How can one protein surface accommodate greasy side chains, an acidic group and backbone atoms that need hydrogen-bond partners? That is the problem posed by this site, where strands lie beside helices on a PqqD family protein from unclassified Theionarchaea. The binder is a nanobody. Every structure and outcome here is a computed prediction, and no binding has been measured.

Target sequence: MYEKKPVKNKNTISRKIEDETLVLDLQTKQYHILNETAGKIWELSDGEHTVAEIAEEICKEFDASVDVVKEDVLHTLEGLSKVGVIVME

Starting nanobody: QVQLVESGGGLVQAGGSLRLSCAASGRTSSIIVMGWYRQAPGKQRELVAAISRGGITIYGDFVKGRFTISRGNAKNTVYLQMNSLSVEDTAVYYCAAELDYDGVSVLSYFPEDAYWGQGTQVTVSS

Predicted complex (target, then binder):
């Protein structure tokens, strides 16, 4: 699971507004609002980072254990995948 | 653990205005998005407007600039100012709140995990 590389669905567009990120799914016409941490995970979901690598990048910005961050990153990615805005490779 | 109370609905003539209010109580610090949905008889519930904790606003396509969502000073209350009302705006209007369970809050077409108010009727007569 940590070796998978999440990638944004090609039919989405997004914009960062202050600490939040607005994502529009052009296929479903649904909007999604991501908090600051979810927005960073979203930005790193480019098909070139594994879940483990995303967690390492998040850890650089927070004083938290990597094991806790890995679980939070997975939970966020599962939420984004469930609504169809990312694909886990 | 979150309760939502709507008010301000009622009967109004076409072209008129109404202001809806929704007050949240309970564990409101976890609310990341509040909004308004509506459901007319025989139709699916649809997004009217939503506002995030950070102030991002989203409107349904049918709103066309007629409605404005805003937040009260305490940020536990949201308002929907509804202007230029037409008969087609007749519906039950529901307040909804989405909680931040995992660092992700997503606003869906019909959010299954949201807390809902009981609804307030808006009736526009010609």
């Amino acid at each position: 699971m940590y070796e998978k590389k999440p990638v944004k669905n090609k039919n989405t567009i997004s914009r960062k507004i202050e600490d939040e990120t607005l994502v529009l799914d052009l296929q479903t016409k649904q909007y999604h609002i991501l908090n600051e941490t979810a927005g960073k995970i979203w930005e790193l979901s480019d098909g070139e980072h594994t879940v483990a690598e995303i967690a390492e990048e998040i850890c650089k910005e927070f004083d938290a254990s990597v094991d806790v961050v890995k679980e939070d990153v997975l939970h966020t990615l599962e939420g984004l995948s469930k609504v169809g805005v990312i694909v886990m490779e | 653990q979150v309760q939502l109370v709507e008010s301000g609905g009622g009967l109004v003539q076409a072209g008129g205005s109404l202001r809806l209010s929704c007050a949240a109580s309970g564990r409101t610090s976890s609310i990341i998005v509040m909004g308004w949905y509506r459901q007319a008889p025989g139709k699916q519930r649809e997004l009217v407007a939503a506002i995030s904790r950070g102030g991002i606003t989203i409107y349904g396509d049918f709103v066309k600039g007629r409605f404005t969502i805003s937040r009260g000073n305490a940020k536990n209350t949201v308002y929907l100012q509804m202007n230029s009302l037409s008969v087609e705006d007749t519906a039950v209007y529901y307040c909804a709140a989405e909680l931040d369970y995992d660092g992700v809050s997503v606003l869906s077409y019909f959010p299954e995990d949201a807390y809902w108010g009981q609804g307030t009727q808006v009736t526009v007569s010609s």

Each round alters the current lead, initially the starting nanobody, and its changes are kept only if the variant scores above that lead.

Q: What does S52->R + V106->I + L107->S do? In the binder's CDR2 loop, S52 hydrogen-bonds to target E20 and rests on I33. In CDR3, V106 meets target H32 and V83, and L107 meets target Y31.

A: Computed binding goes down sharply, and the binder cannot be placed reliably. Crowding by arginine or loss of the leucine contact could be responsible.

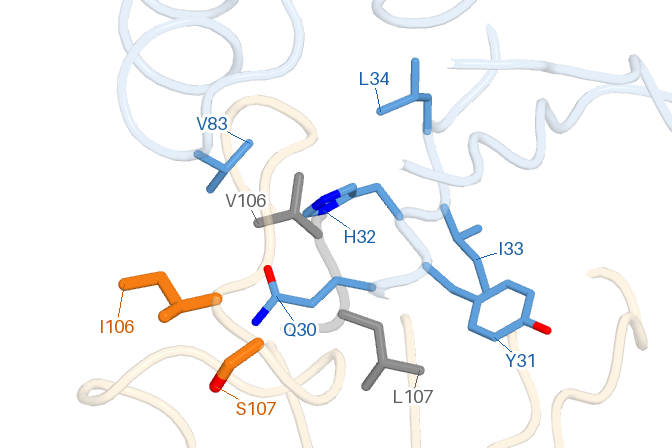
V106->I + L107->S is laid onto the earlier pose near target Y31, H32 and V83, with old side chains gray, new ones orange and target residues blue. In every panel, a dashed line is a polar contact in that particular model; some don't hold up in repeat predictions, and the text doesn't count them.

Q: How about G55->A + S105->F + L107->W? G55 in CDR2 grazes target E20, while in CDR3 S105 brushes target I33 and L107 lies against target Y31.

A: The variant scores below the lead. Its position on the target is uncertain, perhaps because the added rings are hard to accommodate.

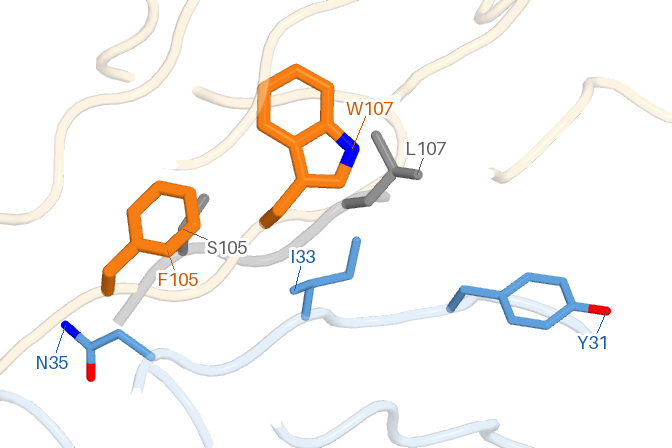
S105->F + L107->W appears with target Y31, I33 and N35.

Q: What follows from I32->L + D102->F + Y109->D? I32 in CDR1 skims target N35. In CDR3, D102 contacts target H75 and makes a backbone hydrogen bond to T76, and Y109 leans on target Q30.

A: The set is predicted to be advantageous and becomes the current lead. F102 keeps the aspartate's contacts and adds packing against target T76. L32 lightly touches target E20, I33 and N35, and D109 has no steady partner. The phenyl ring plausibly covers the helix better than a carboxylate, though its contribution is not isolated.

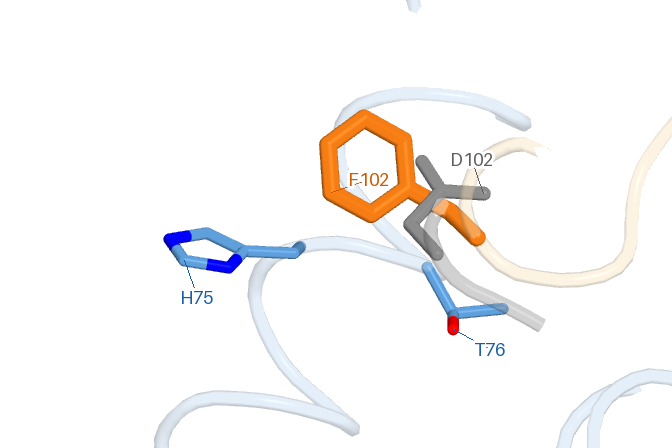
D102->F is shown beside target H75 and T76.

Q: Where does S52->H + R53->K + D100->Q take us? In CDR2, S52 hydrogen-bonds to target E20, and R53 grazes target E20 and N35. D100 in CDR3 hydrogen-bonds to that same N35.

A: This is a much poorer predicted binder, with no dependable placement. Disturbing polar contacts on both loops may be the cause.

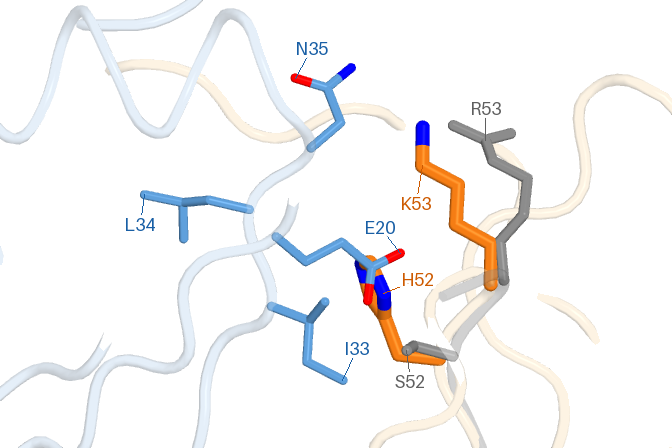
S52->H + R53->K is laid onto the earlier pose near target E20, I33 and N35.

Q: Does one extra carbon matter in V104->I? In the current lead, this CDR3 valine sits against target L80.

A: Computed binding goes up, and the change is carried forward. I104 reaches target L34, T76, G79 and L80. The longer hydrophobic branch probably fills the space between strand and helix more completely.

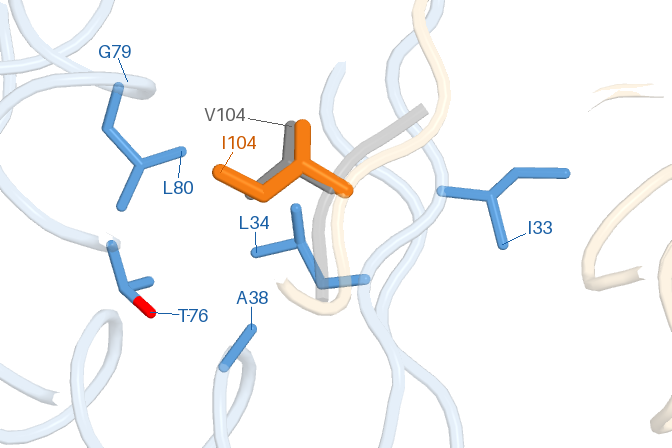
V104->I is shown among target L34, T76, G79 and L80.

Q: What happens with D100->E + V106->G + S108->N, all in CDR3? D100 touches and hydrogen-bonds to target N35, V106 contacts target H32, and S108 contacts target Q30.

A: The variant scores above the lead and replaces it. E100 keeps the hydrogen bond, and G106 only brushes target Y31 and H32. N108 hydrogen-bonds to the backbone of target K29 and Y31 while lying against Q30 and Y31. Elsewhere, binder L32, Y101 and F102 gain contacts with target I33, G79 and D72 respectively, and binder I58 leaves target L22. The new amide may pin the loop, but any of the changes could contribute.

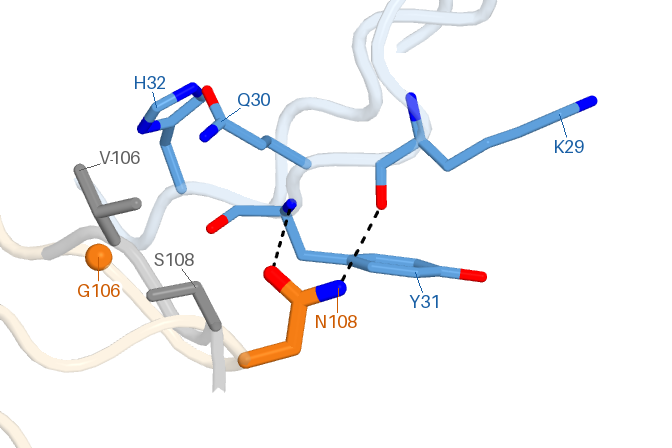
S108->N + V106->G appears near target K29, Q30, Y31 and H32, with the old binder laid onto the new pose.

Q: And L32->I + Y101->T + F102->Q? L32 in CDR1 touches target I33. In CDR3, Y101 covers target G79, and F102 spans target D72, H75 and T76.

A: Computed binding goes down steeply. I32 still meets target I33, but T101 has no steady contact and Q102 keeps only target H75. Binder I104 loses target T76, and binder L107 loses target I33 and its backbone bond to Y31. Removing both rings likely loosens the wider loop.

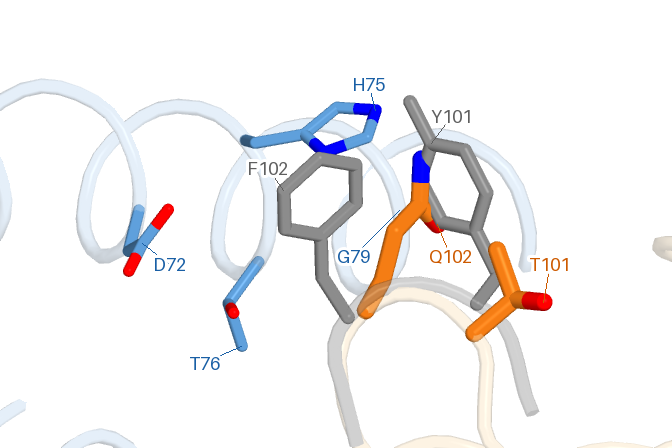
F102->Q + Y101->T is shown with target D72, H75, T76 and G79.

Q: How does S52->R + R53->K + Y101->W fare? In CDR2, S52 hydrogen-bonds to target E20 and R53 skims it, while Y101 in CDR3 rests on target G79.

A: It scores far below the lead, and no trustworthy complex emerges. Arginine at binder position 52 is again a suspect, so we cannot judge the tryptophan separately.

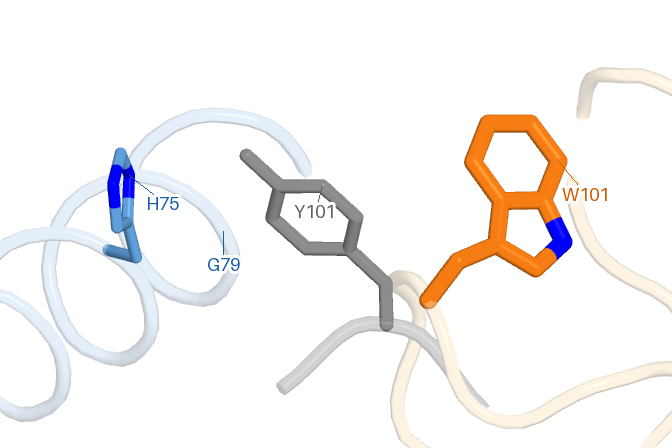
Y101->W is laid onto the earlier pose beside target H75 and G79.

Q: What about Y101->S alone, replacing the CDR3 ring that lies over target G79?

A: It is predicted to be strongly damaging. S101 makes no lasting contact, and neighboring F102 loses target D72. Glycine leaves a shallow spot on a helix, which a broad ring can presumably cover and serine cannot reach.

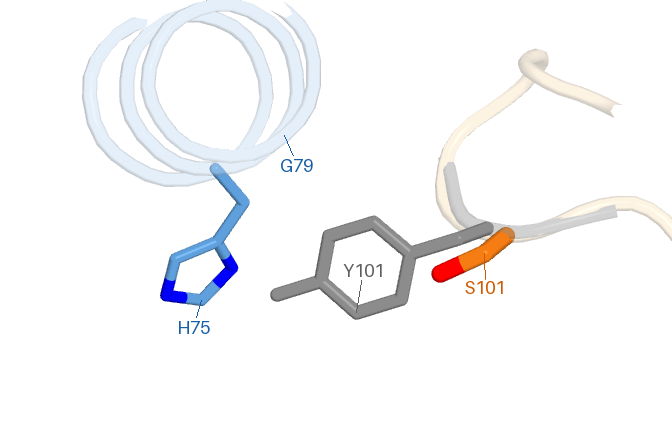
Y101->S appears beside target H75 and G79.

Q: What should we expect of G54->R + I104->V + S105->P? G54 in CDR2 bonds through its backbone to target E20. In CDR3, I104 nestles among target L34, T76, G79 and L80, and S105 pairs backbone to backbone with target I33.

A: The result is a far poorer predicted binder, with no reliable docking. Proline lacks a backbone NH and may disrupt the pairing, although the other changes could also cost.

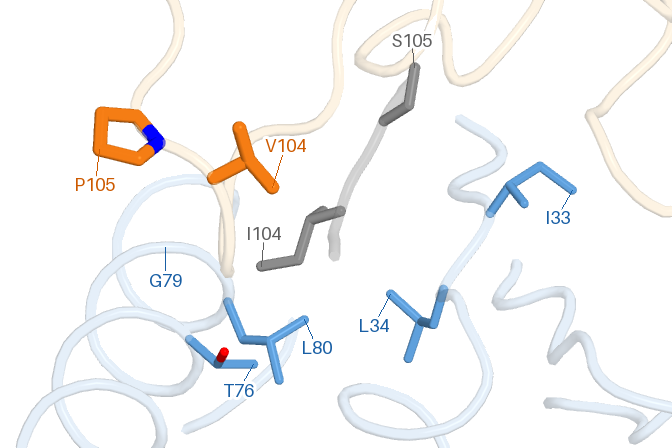
I104->V + S105->P is laid onto the earlier pose near target I33, L34 and L80.

Q: What comes of L32->D + G54->F + L107->Q? L32 in CDR1 contacts target I33, and G54 in CDR2 bonds to target E20. L107 in CDR3 touches target Y31 and I33 and pairs with the Y31 backbone.

A: Computed binding goes down a long way, leaving the arrangement unresolved. Polar groups may suit the greasy target I33 poorly, and phenylalanine may not fit where glycine does.

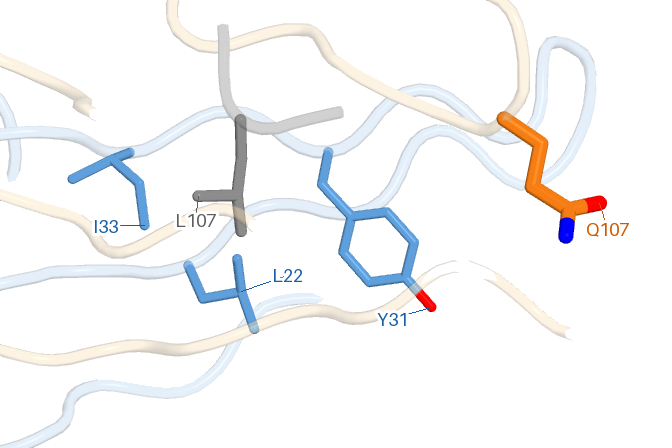
L107->Q is laid onto the earlier pose by target L22, Y31 and I33.

Q: How does CDR3 respond to G103->V + S105->M + N108->I? The backbones of G103 and S105 pair with those of target N35 and I33, and N108 bonds to the target backbone at K29 and Y31.

A: The variant scores far below the lead. The binder shifts, V103 merely grazes target D72 and H75, and M105 and I108 have no steady partners. Binder I58 gains target I33, but binder Y101 and F102 lose helix contacts. The loop seems to slip out of register with the strand.

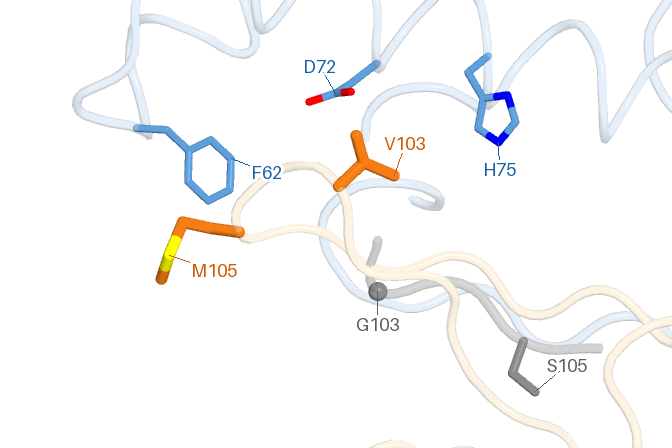
S105->M + G103->V appears near target F62, D72 and H75, with the old binder laid onto the new pose.

Q: What does G103->S do by itself, where the CDR3 backbone pairs with target N35?

A: It is predicted to be severely damaging. The binder moves, and S103 only brushes target N35. Binder Y101 loses target G79, and binder F102 loses target D72 and its bond to T76. The loop probably needs glycine's small size or its unusual backbone angles.

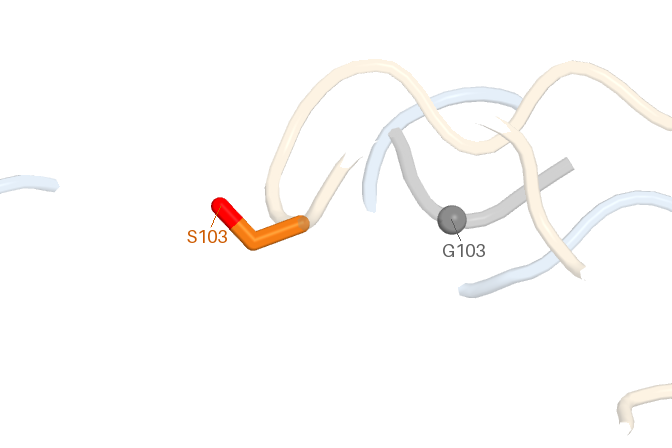
G103->S is shown with the old binder laid onto the new pose and no target residue near enough to draw.

Q: How does N108->Q compare? This CDR3 asparagine bonds to the backbone of target K29 and Y31 and lies against Q30 and Y31.

A: Computed binding goes down greatly. Q108 loses the hydrogen bonds and just skims target Q30 and Y31. The amide is the same, so the extra methylene likely carries it past its partners.

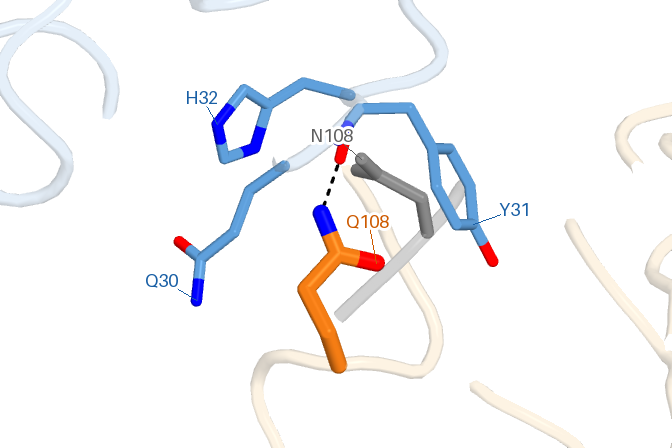
N108->Q appears by target Q30, Y31 and H32, with the old binder laid onto the new pose.

Q: What does I104->V do on its own in this CDR3, where isoleucine contacts target L34, T76, G79 and L80?

A: It gives a much poorer predicted binder. V104 retains target L34 and L80 but loses T76 and G79, supporting the idea that isoleucine's extra carbon fills space against the helix.

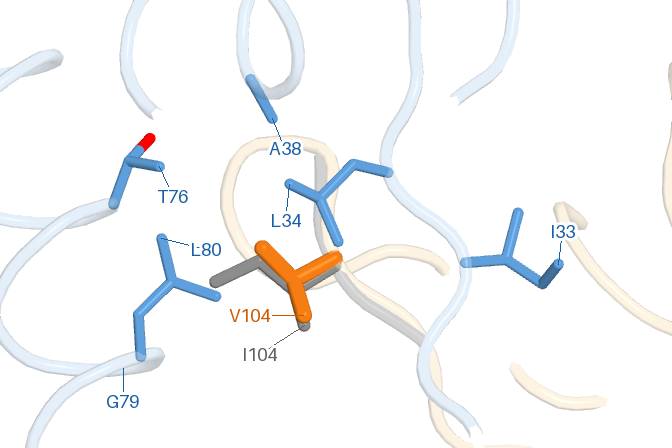
I104->V is shown among target L34, T76, G79 and L80.

Q: What of L32->F + F102->Y + N108->D? L32 in CDR1 meets target I33. In CDR3, F102 covers target D72, H75 and T76, and N108 bonds to target K29 and Y31.

A: The set scores far below the lead. F32 spreads over target E20, I33, L34 and N35, and Y102 meets target H75 and G79 and hydrogen-bonds to K82. D108 has no steady contact, however. Binder V33 and Y101 lose their packing, and binder L107 its backbone bond. The new contacts apparently cannot repay these losses, and aspartate lacks asparagine's side-chain hydrogen-bond donor.

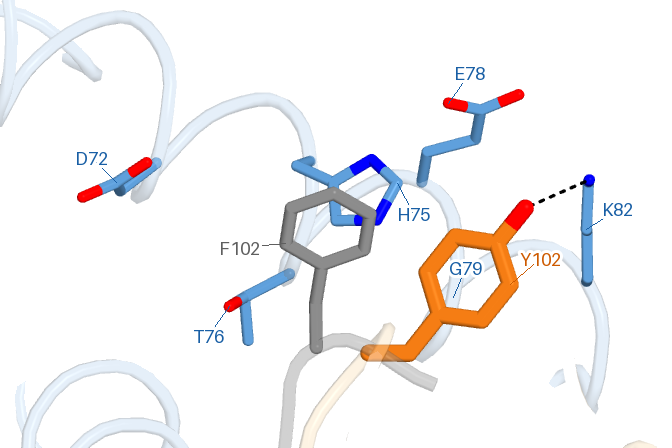
F102->Y is shown with target D72, H75, T76, G79 and K82.

Q: What is the effect of S52->L, where the CDR2 serine hydrogen-bonds to target E20 and touches I33?

A: It is predicted to be highly damaging, with no credible placement of the binder. Leucine is larger and has no hydroxyl, as is true of the arginine and histidine tried here, so size, lost bonding or both may be responsible.

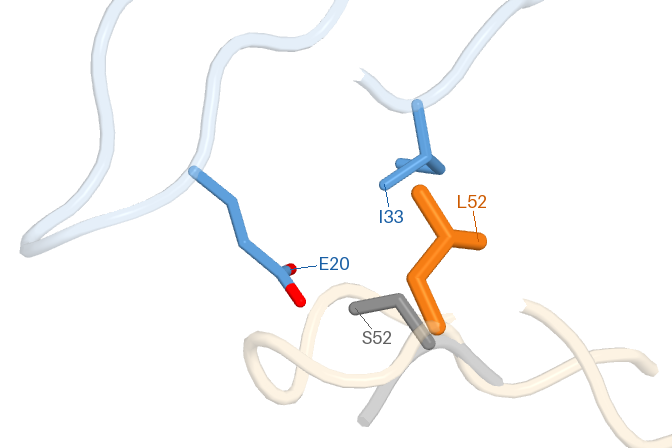
S52->L is laid onto the earlier pose beside target E20 and I33.

The best design comes from the sixth round and carries I32->L + D100->E + D102->F + V104->I + V106->G + S108->N + Y109->D. It scores far above the start, with a confidently predicted interface.

Final nanobody: QVQLVESGGGLVQAGGSLRLSCAASGRTSSILVMGWYRQAPGKQRELVAAISRGGITIYGDFVKGRFTISRGNAKNTVYLQMNSLSVEDTAVYYCAAELEYFGISGLNDFPEDAYWGQGTQVTVSS

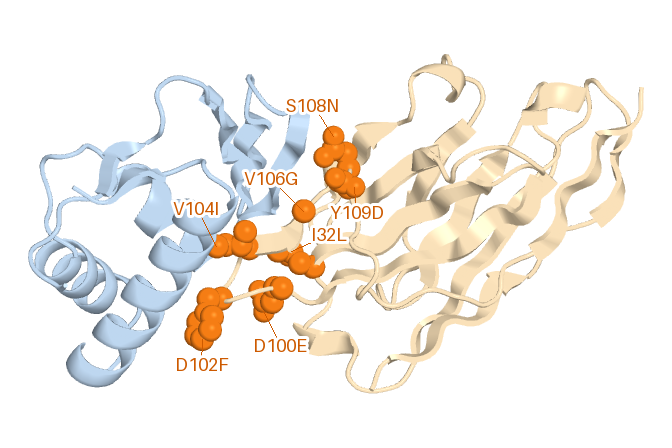
The final complex is shown with the target pale blue, the binder pale orange and side chains that differ from the start as orange spheres.

What, then, does this target want? The predictions favor a CDR3 that runs along its strand, with binder G103, S105 and L107 pairing backbone to backbone with target N35, I33 and Y31. Asparagine at binder 108 adds bonds to the target backbone, while binder E100 and D109 hydrogen-bond to target N35 and Q30. Against the helix, the predictions favor rings at binder 101 and, less directly tested, 102, with isoleucine at 104 bridging target L34 and L80.

In CDR2, they favor small S52 and G54 beside target E20, while binder L32, V33, I56 and I58 cover the hydrophobic strand face around target I33 and Y31. They argue against bulk at binder 52, shrinking 101 or 104, replacing the glycine at 103 and lengthening the amide at 108.